# Mutating a minibinder against a DUF3168 domain-containing protein

Target, a DUF3168 domain-containing protein: MFLPKQEIFEKLKETGVAVSLSGQNVFKKLPALTFRIDDNSPQYGLKGEISAQEIIATVDIWARSSKEASKLLSEIEKKMREIGYYLEFSSDVPNPDSSIFHINNRFNSKK

Starting binder: NNDPDDLSDEQVLRMYRVAAEGFLKQSRYFERAAARAGGRARRKYLRWARGDYIEYQIYRALYEELLREMQQ

The two are predicted to dock like this:
């Protein structure tokens, strides 16, 4: 069985930044990464075989500066590509306080 | 815990609120994009909107829980 949560967790940990699942995050220190696997169901062909599987992973960057956030984005893009996840969407989430920078990213698998 | 490098509860509460607001706004943006799209693009935007809505729910819940703890 393919275990995307464990695979992504271990790969993101290679950045050296704290990594947690969304909803289990403790934001005591920045920078940090959070992630979540979107729901994905196998599609079956006419003979019951799995004909396609698409996995979408959301990875969020939380940092104290725009430079730090951008640097982490470059790092996670490379790391996720190594395990077959490609960045499809990246957006800065506006924060009026400017003391905390948040980038929301979506990666898609080619599995 | 009084580590001076840690974020305060007030800072974390603000982070949760801003994140929840941002994800809800982004979810609605992708719903609107889906309404203008067809086929594969429409399905993609709807999946992205659903993902953003789930993140909104997560951060709203974290916000409400922390707020309750701070008011005790």
């Amino acid at each position: 069985m393919f275990l995307p949560k464990q695979e992504i967790f271990e790969k993101l940990k290679e950045t050296g930044v704290a990594v947690s699942l969304s909803g289990q995050n403790v934001f005591k220190k920045l920078p940090a990464l959070t992630f979540r696997i979107d729901d994905n169901s196998p599609q079956y062909g006419l003979k019951g075989e799995i004909s396609a599987q698409e996995i979408i992973a959301t990875v969020d960057i939380w940092a104290r500066s725009s430079k730090e956030a951008s640097k982490l984005l470059s790092e996670i893009e490379k790391k996720m590509r190594e395990i077959g996840y490609y960045l499809e969407f990246s957006s800065d989430v506006p924060n009026p306080d400017s003391s905390i920078f948040h980038i929301n990213n979506r990666f898609n698998s080619k599995k | 815990n009084n580590d001076p490098d840690d974020l305060s509860d007030e800072q974390v509460l603000r982070m949760y609120r801003v994140a929840a607001e941002g994800f809800l706004k982004q979810s609605r943006y992708f719903e609107r994009a889906a309404a203008r799209a067809g086929g594969r693009a429409r399905r993609k935007y709807l999946r992205w909107a659903r993902g953003d809505y789930i993140e909104y729910q997560i951060y709203r819940a974290l916000y409400e829980e922390l707020l309750r703890e701070m008011q005790q």

All structures here, and the binding outcomes drawn from them, were computed rather than measured.

## 1. Glu55→Pro

Glu55, in the binder's second helix, hydrogen-bonded to target Ser22 and formed a salt bridge with target Arg36, while lying near the like charge of target Asp60. Mutating it to proline was predicted to diminish binding sharply, so the starting binder remained the working design.

Pro55 made no stable target contact, and polar links from binder Asp9, Gln26 and Arg47 also disappeared. Proline cannot donate a backbone hydrogen bond, so it probably disturbed the helix as well as removing a partner for Arg36.

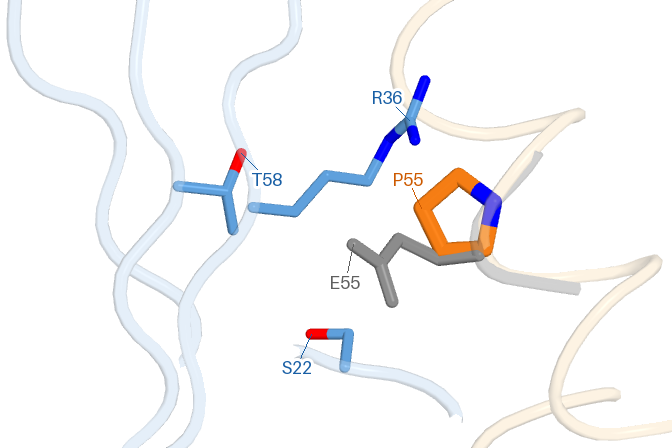
Glu55→Pro, with the old side chain in gray, the new one in orange, and target Ser22, Arg36 and Thr58 in blue. Dashes in these pictures mark polar contacts in a single prediction; a bond that most other predictions lack is treated as absent in the text.

## 2. Glu55→Asp

The same glutamate, partner to target Ser22 and Arg36, was shortened to aspartate. This candidate scored level with the working design and was not kept.

Asp55 lost the hydrogen bond but formed salt bridges with target Arg36 and Arg106, still close to target Asp60. Together with the proline result, this suggested that an acidic group, an intact helix or both mattered more than reaching Ser22.

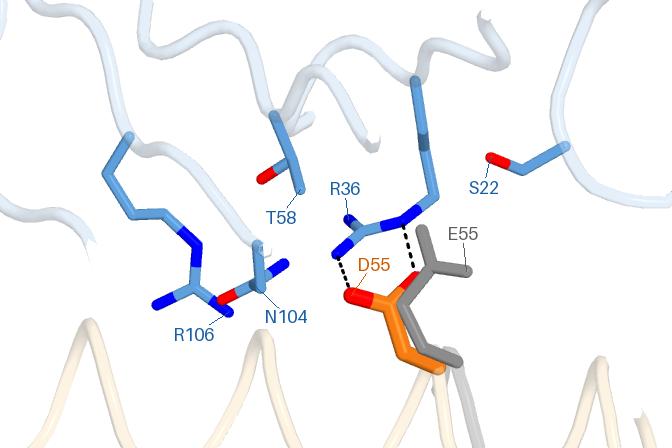
Glu55→Asp beside target Ser22, Arg36 and Arg106.

## 3. Val18→Gln

Val18, in the binder's first helix, rested against Asn95 in a target loop. Glutamine here had a neutral predicted effect, and valine stayed.

Gln18 also lay against Asn95, so that contact apparently did not require a hydrophobic side chain. Salt bridges from binder Asp9 to target Lys28 and from binder Arg14 to target Asp97 vanished at no evident cost.

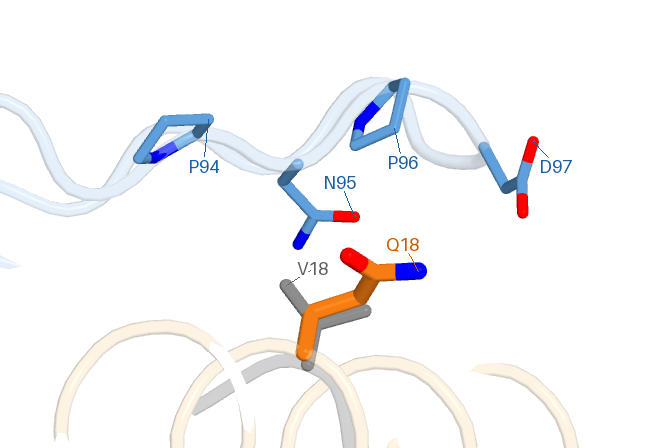
Val18→Gln alongside the target stretch from Pro94 to Asp97.

## 4. Trp48→Tyr

Binder Trp48, in the second helix, covered the target strand residues Glu88, Phe89 and Arg106. With tyrosine in its place, the candidate matched the working design in silico and was set aside.

Tyr48 still packed against Phe89 and Arg106, reached target Ile56 and hydrogen-bonded to Glu88. Either aromatic side chain seemed able to cover this partly hydrophobic, partly charged patch.

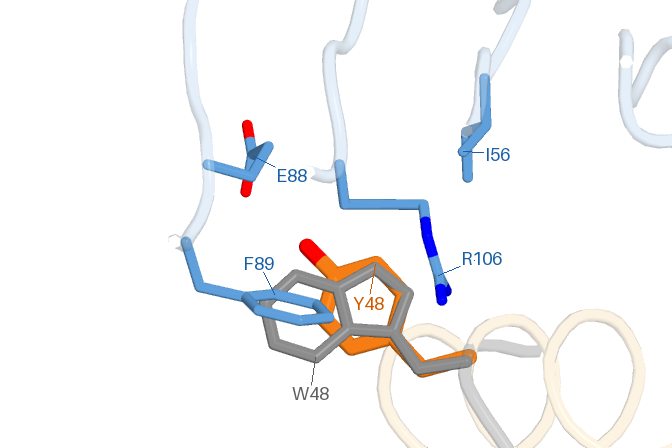
Trp48→Tyr among target Ile56, Glu88, Phe89 and Arg106.

## 5. Asp5→Glu

Asp5, in the binder's N-terminal loop, only grazed target Lys28, Lys29 and Arg64. Lengthening it to glutamate was expected to leave affinity about the same, and the mutation was dropped.

Glu5 gained a backbone hydrogen bond to Arg64. Such a bond in a loop may be worth little because it competes with water.

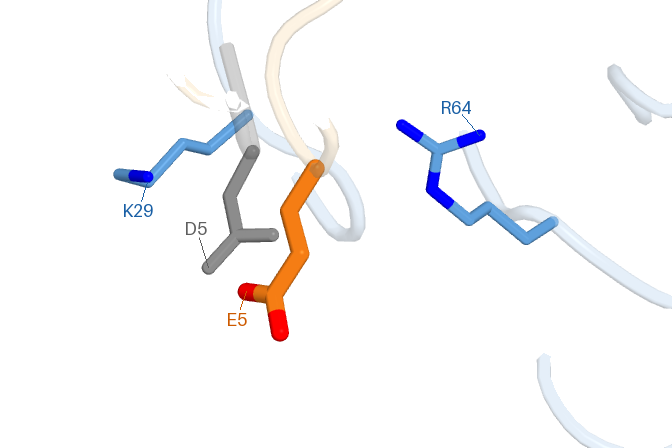
Asp5→Glu near target Lys29 and Arg64.

## 6. Phe23→Tyr

This mutation added a hydroxyl to binder Phe23, a first-helix residue lying against target His102 and Asn104. Predicted binding hardly moved, so phenylalanine was retained.

Tyr23 packed against target Asp60 and Asn104 and hydrogen-bonded to Asp60, but no longer met His102. The new bond may only have repaid the cost of stripping water from the two polar groups.

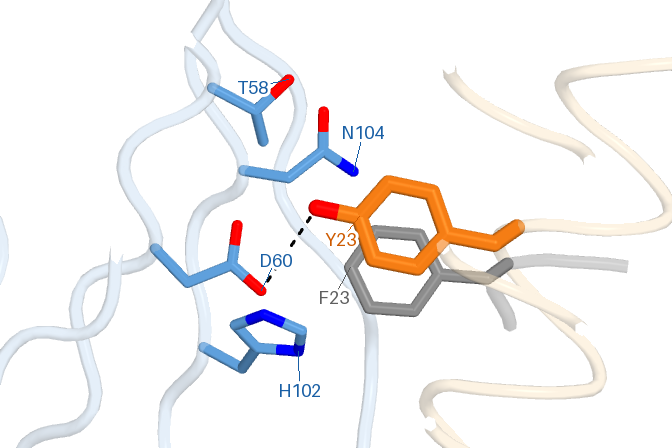
Phe23→Tyr with target Thr58, Asp60, His102 and Asn104.

## 7. Glu31→Met

Binder Glu31, in the first helix, had no lasting contact with the target. Its methionine variant scored alongside the working design and was not adopted.

Met31 found no partner either, which likely explained the result. The distant salt bridge between binder Arg14 and target Asp97 was again lost without apparent penalty.

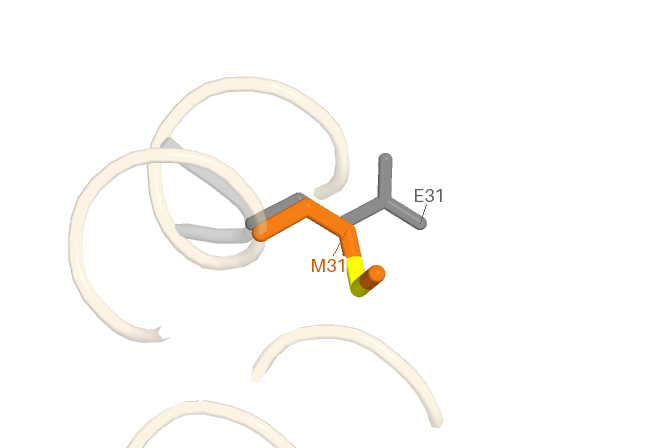
Glu31→Met, with no target residue near enough to be drawn.

## 8. Val12→Ile

Val12, early in the binder's first helix, leaned on Phe27 in a target loop. The slightly larger isoleucine was predicted neither to boost nor to diminish binding, and valine remained.

Ile12 lost Phe27 and merely brushed target Lys28, while binder Ala19 parted from target Trp62. The contacts did not explain why these losses were tolerated.

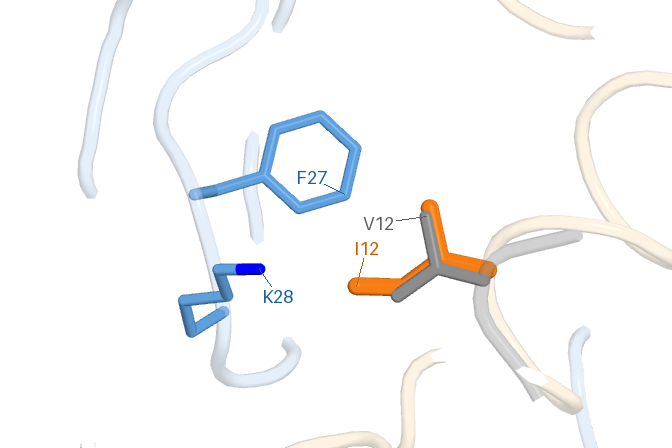
Val12→Ile next to target Phe27 and Lys28.

## 9. Met15→Leu

Binder Met15 reached from the first helix into a hydrophobic cluster of target Phe27, Trp62 and Ile100. The leucine candidate outperformed the working design in silico and took its place.

Leu15 kept those contacts and added target Leu30. Nearby packing shifted too: binder Val18 gained target Ile100, binder Phe23 traded target Asn104 for Asp60, and binder Gln26 left target Phe89. Leucine is branched and less flexible than methionine, so it may have filled the cluster while giving up less freedom of motion.

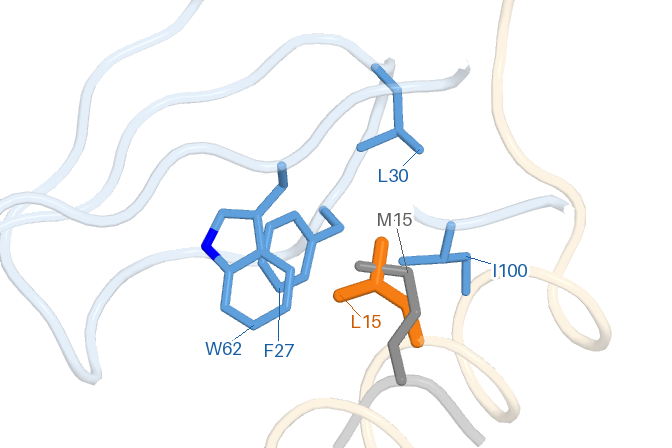
Met15→Leu amid target Phe27, Leu30, Trp62 and Ile100.

## 10. Gln26→Leu

In the working design, now carrying Leu15, Gln26 of the first helix touched target Val93. Mutation to leucine was expected to enhance affinity, and it was carried forward with Leu15.

Leu26 packed against both Val93 and target Asn104, and binder Tyr29 settled onto target Phe89. A nonpolar side chain plausibly suited the valine better than an amide, which is costly to bury without a hydrogen-bond partner.

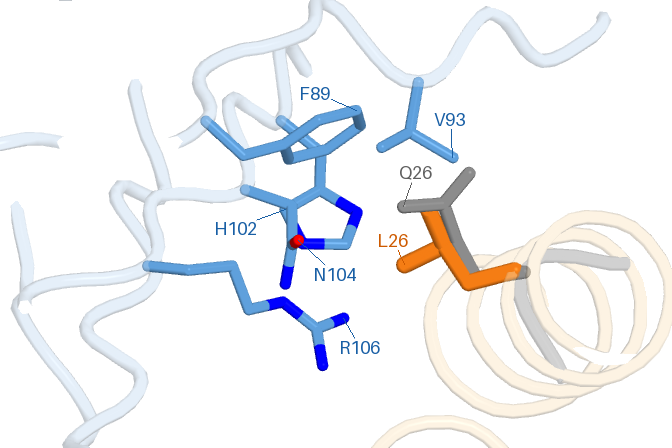
Gln26→Leu with target Phe89, Val93 and Asn104.

## 11. Leu67→Arg

Leu67, near the end of the binder's second helix, made no persistent target contact. The predicted effect of arginine was neutral, leaving the working design unchanged.

Arg67 also stayed clear of the target, so its charge presumably had nothing there to pair with.

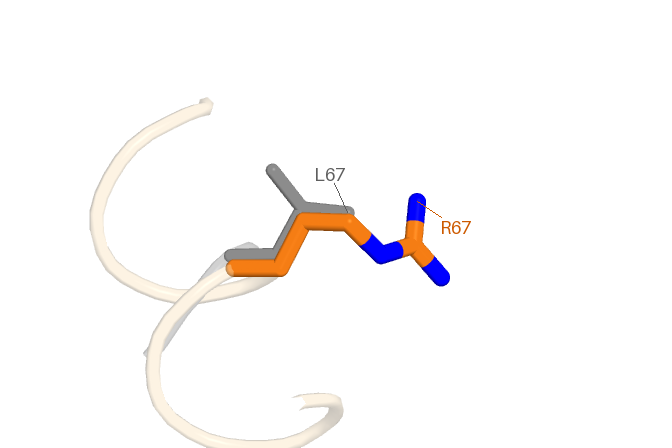
Leu67→Arg, without any target residue in drawing range.

## 12. Leu15→Val

Binder Leu15, at this stage touching target Phe27, Trp62 and Ile100, was trimmed to valine. The candidate scored about even with the working design, which kept leucine.

Val15 held Phe27 and Ile100 but no longer reached Trp62. Elsewhere, binder Lys25 gained a hydrogen bond to the backbone of target Pro94. A branched aliphatic residue against Phe27 and Ile100 therefore seemed sufficient, without direct contact to target Trp62 or Leu30.

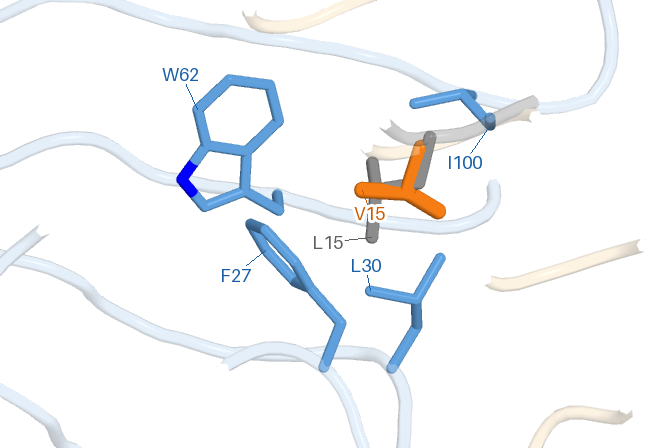
Leu15→Val facing target Phe27, Leu30, Trp62 and Ile100.

## 13. Gly51→Trp

Binder Gly51, in the second helix, had only glancing contact with target Arg36. Installing tryptophan made no clear difference to predicted binding, and glycine stayed.

Trp51 lay against target Arg36 and Asp38 and hydrogen-bonded to the latter's backbone. However, binder Trp48 lost Asp38, and binder Arg40 lost its salt bridge to target Glu54. The gains and losses may have cancelled.

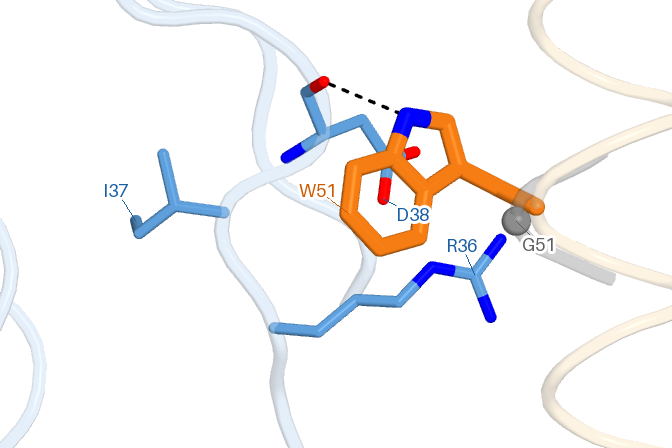
Gly51→Trp beside target Arg36, Ile37 and Asp38.

## 14. Arg40→Asn

Arg40, in the binder's second helix, formed a salt bridge with Glu54 on a target strand. The asparagine candidate performed like the working design in silico and was not taken up.

Asn40 had no stable target partner. The bridge was probably worth little, as is common for ion pairs exposed to water.

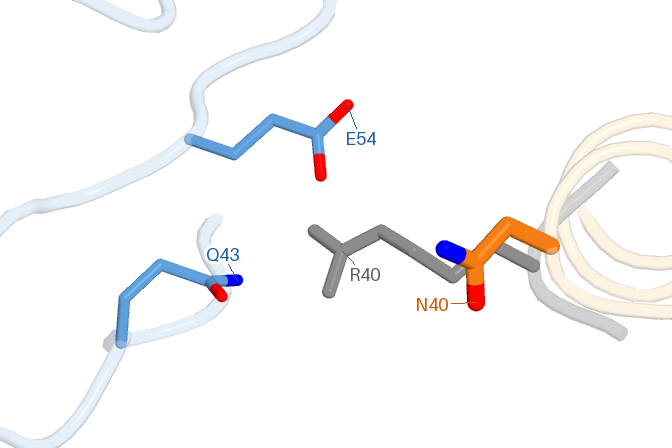
Arg40→Asn near target Gln43 and Glu54.

## 15. Leu62→Ser

Leu62, in the working design's second helix, just skimmed target Asn25. Serine left the expected affinity essentially unchanged, so leucine remained.

Ser62 did not hold any target contact. The leucine had apparently contributed too little to be missed.

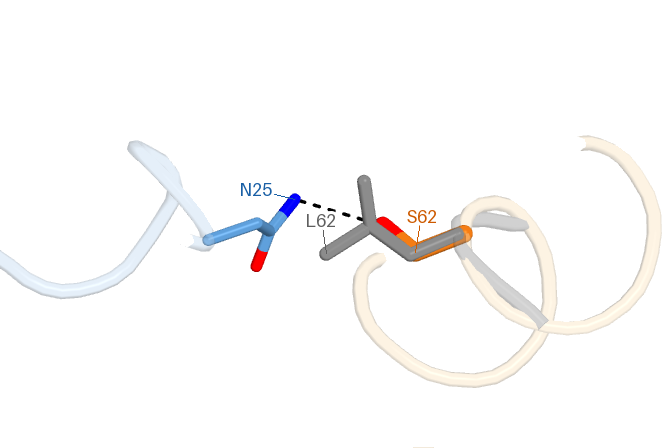
Leu62→Ser with target Asn25.

## 16. Phe23→Lys

Binder Phe23 now sat against target Asp60, Trp62 and His102. With lysine there, the candidate scored neither clearly above nor below the working design and was not kept.

Lys23 formed a salt bridge with Asp60 but came near the like charge of target Arg36. The bridge may have offset both that repulsion and the lost ring packing. As with tyrosine, a polar bond to Asp60 brought no net predicted gain.

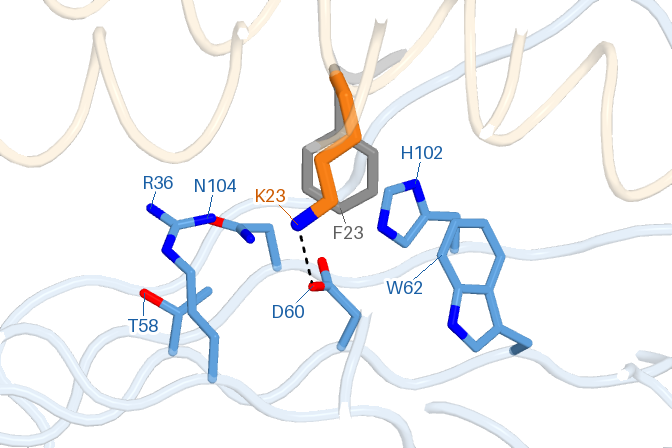
Phe23→Lys among target Arg36, Asp60, Trp62 and His102.

## 17. Tyr16→Leu

Tyr16, in the binder's first helix, packed against target Phe27. Leucine had no appreciable predicted effect, and tyrosine was retained.

Leu16 touched the same ring, suggesting that nonpolar surface was enough here, whether aromatic or aliphatic.

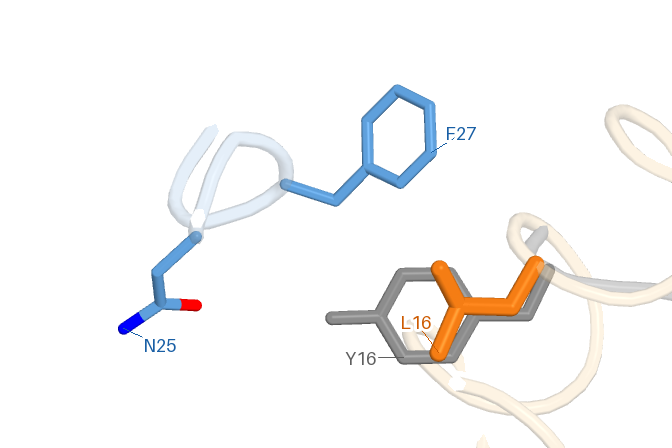
Tyr16→Leu next to target Asn25 and Phe27.

## 18. Arg68→Ala

Binder Arg68, late in the second helix, lacked a regular target partner. Cutting it back to alanine was predicted to leave binding much as it was, and the working design stood.

Ala68 was likewise out of contact, probably because the position lay outside the interface. The salt bridge from binder Arg40 to target Glu54 disappeared, again with no evident cost.

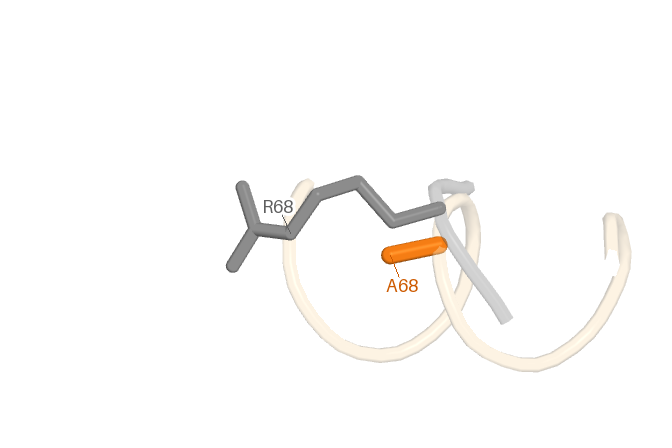
Arg68→Ala, with no target residue close enough to show.

## 19. Tyr29→His

Binder Tyr29, in the first helix, rested on target Phe89. The histidine candidate was on a par with the working design in silico and was not adopted.

His29 made only faint contact with Phe89. Binder Phe30 and Trp48 also covered that ring, which may have made the tyrosine dispensable.

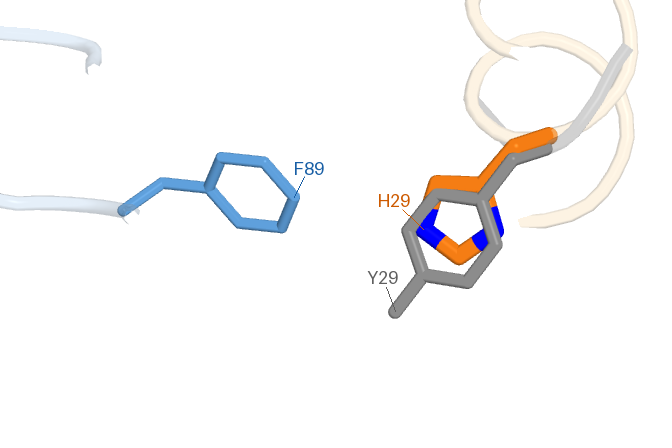
Tyr29→His beside target Phe89.

## The final design

The best design was candidate 10, carrying Met15→Leu and Gln26→Leu. It scored far above the starting binder in silico, and its interface was predicted with confidence.

Final binder: NNDPDDLSDEQVLRLYRVAAEGFLKLSRYFERAAARAGGRARRKYLRWARGDYIEYQIYRALYEELLREMQQ

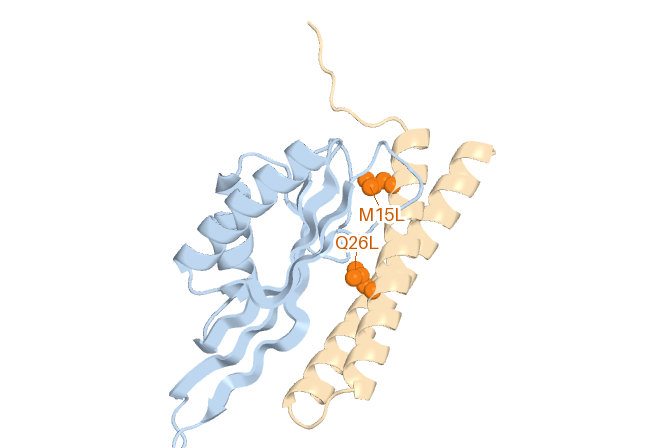
The whole final complex, with the target in pale blue, the binder in pale orange, and the changed side chains, Leu15 and Leu26, as orange spheres.

## What this target wants from a binder

The predictions favored branched, nonpolar side chains at two positions in the binder's first helix. At position 15, leucine or valine suited the cluster around target Phe27 and Ile100. At position 26, leucine did better than glutamine beside target Val93 and Asn104. Other positions were permissive: 16 accepted tyrosine or leucine, and 23 accepted phenylalanine, tyrosine or lysine.

On the second helix, the models supported an aromatic residue at 48 over target Phe89 and Arg106, although only aromatics were tried, and an acidic residue at 55 near target Arg36. Binder Asp52 paired with both of those arginines, and binder Leu7 held the target loop from Phe27 to Leu30, but neither was mutated, so their importance remained untested.

The clearest thing to avoid was proline at 55, which removed the acid and probably disturbed the helix. Extra hydrogen bonds, added bulk at 51 and mutations away from the interface brought no predicted benefit. Overall, the predictions favored refining the first helix's hydrophobic fit while preserving the second helix and its acidic residues facing the target's arginines.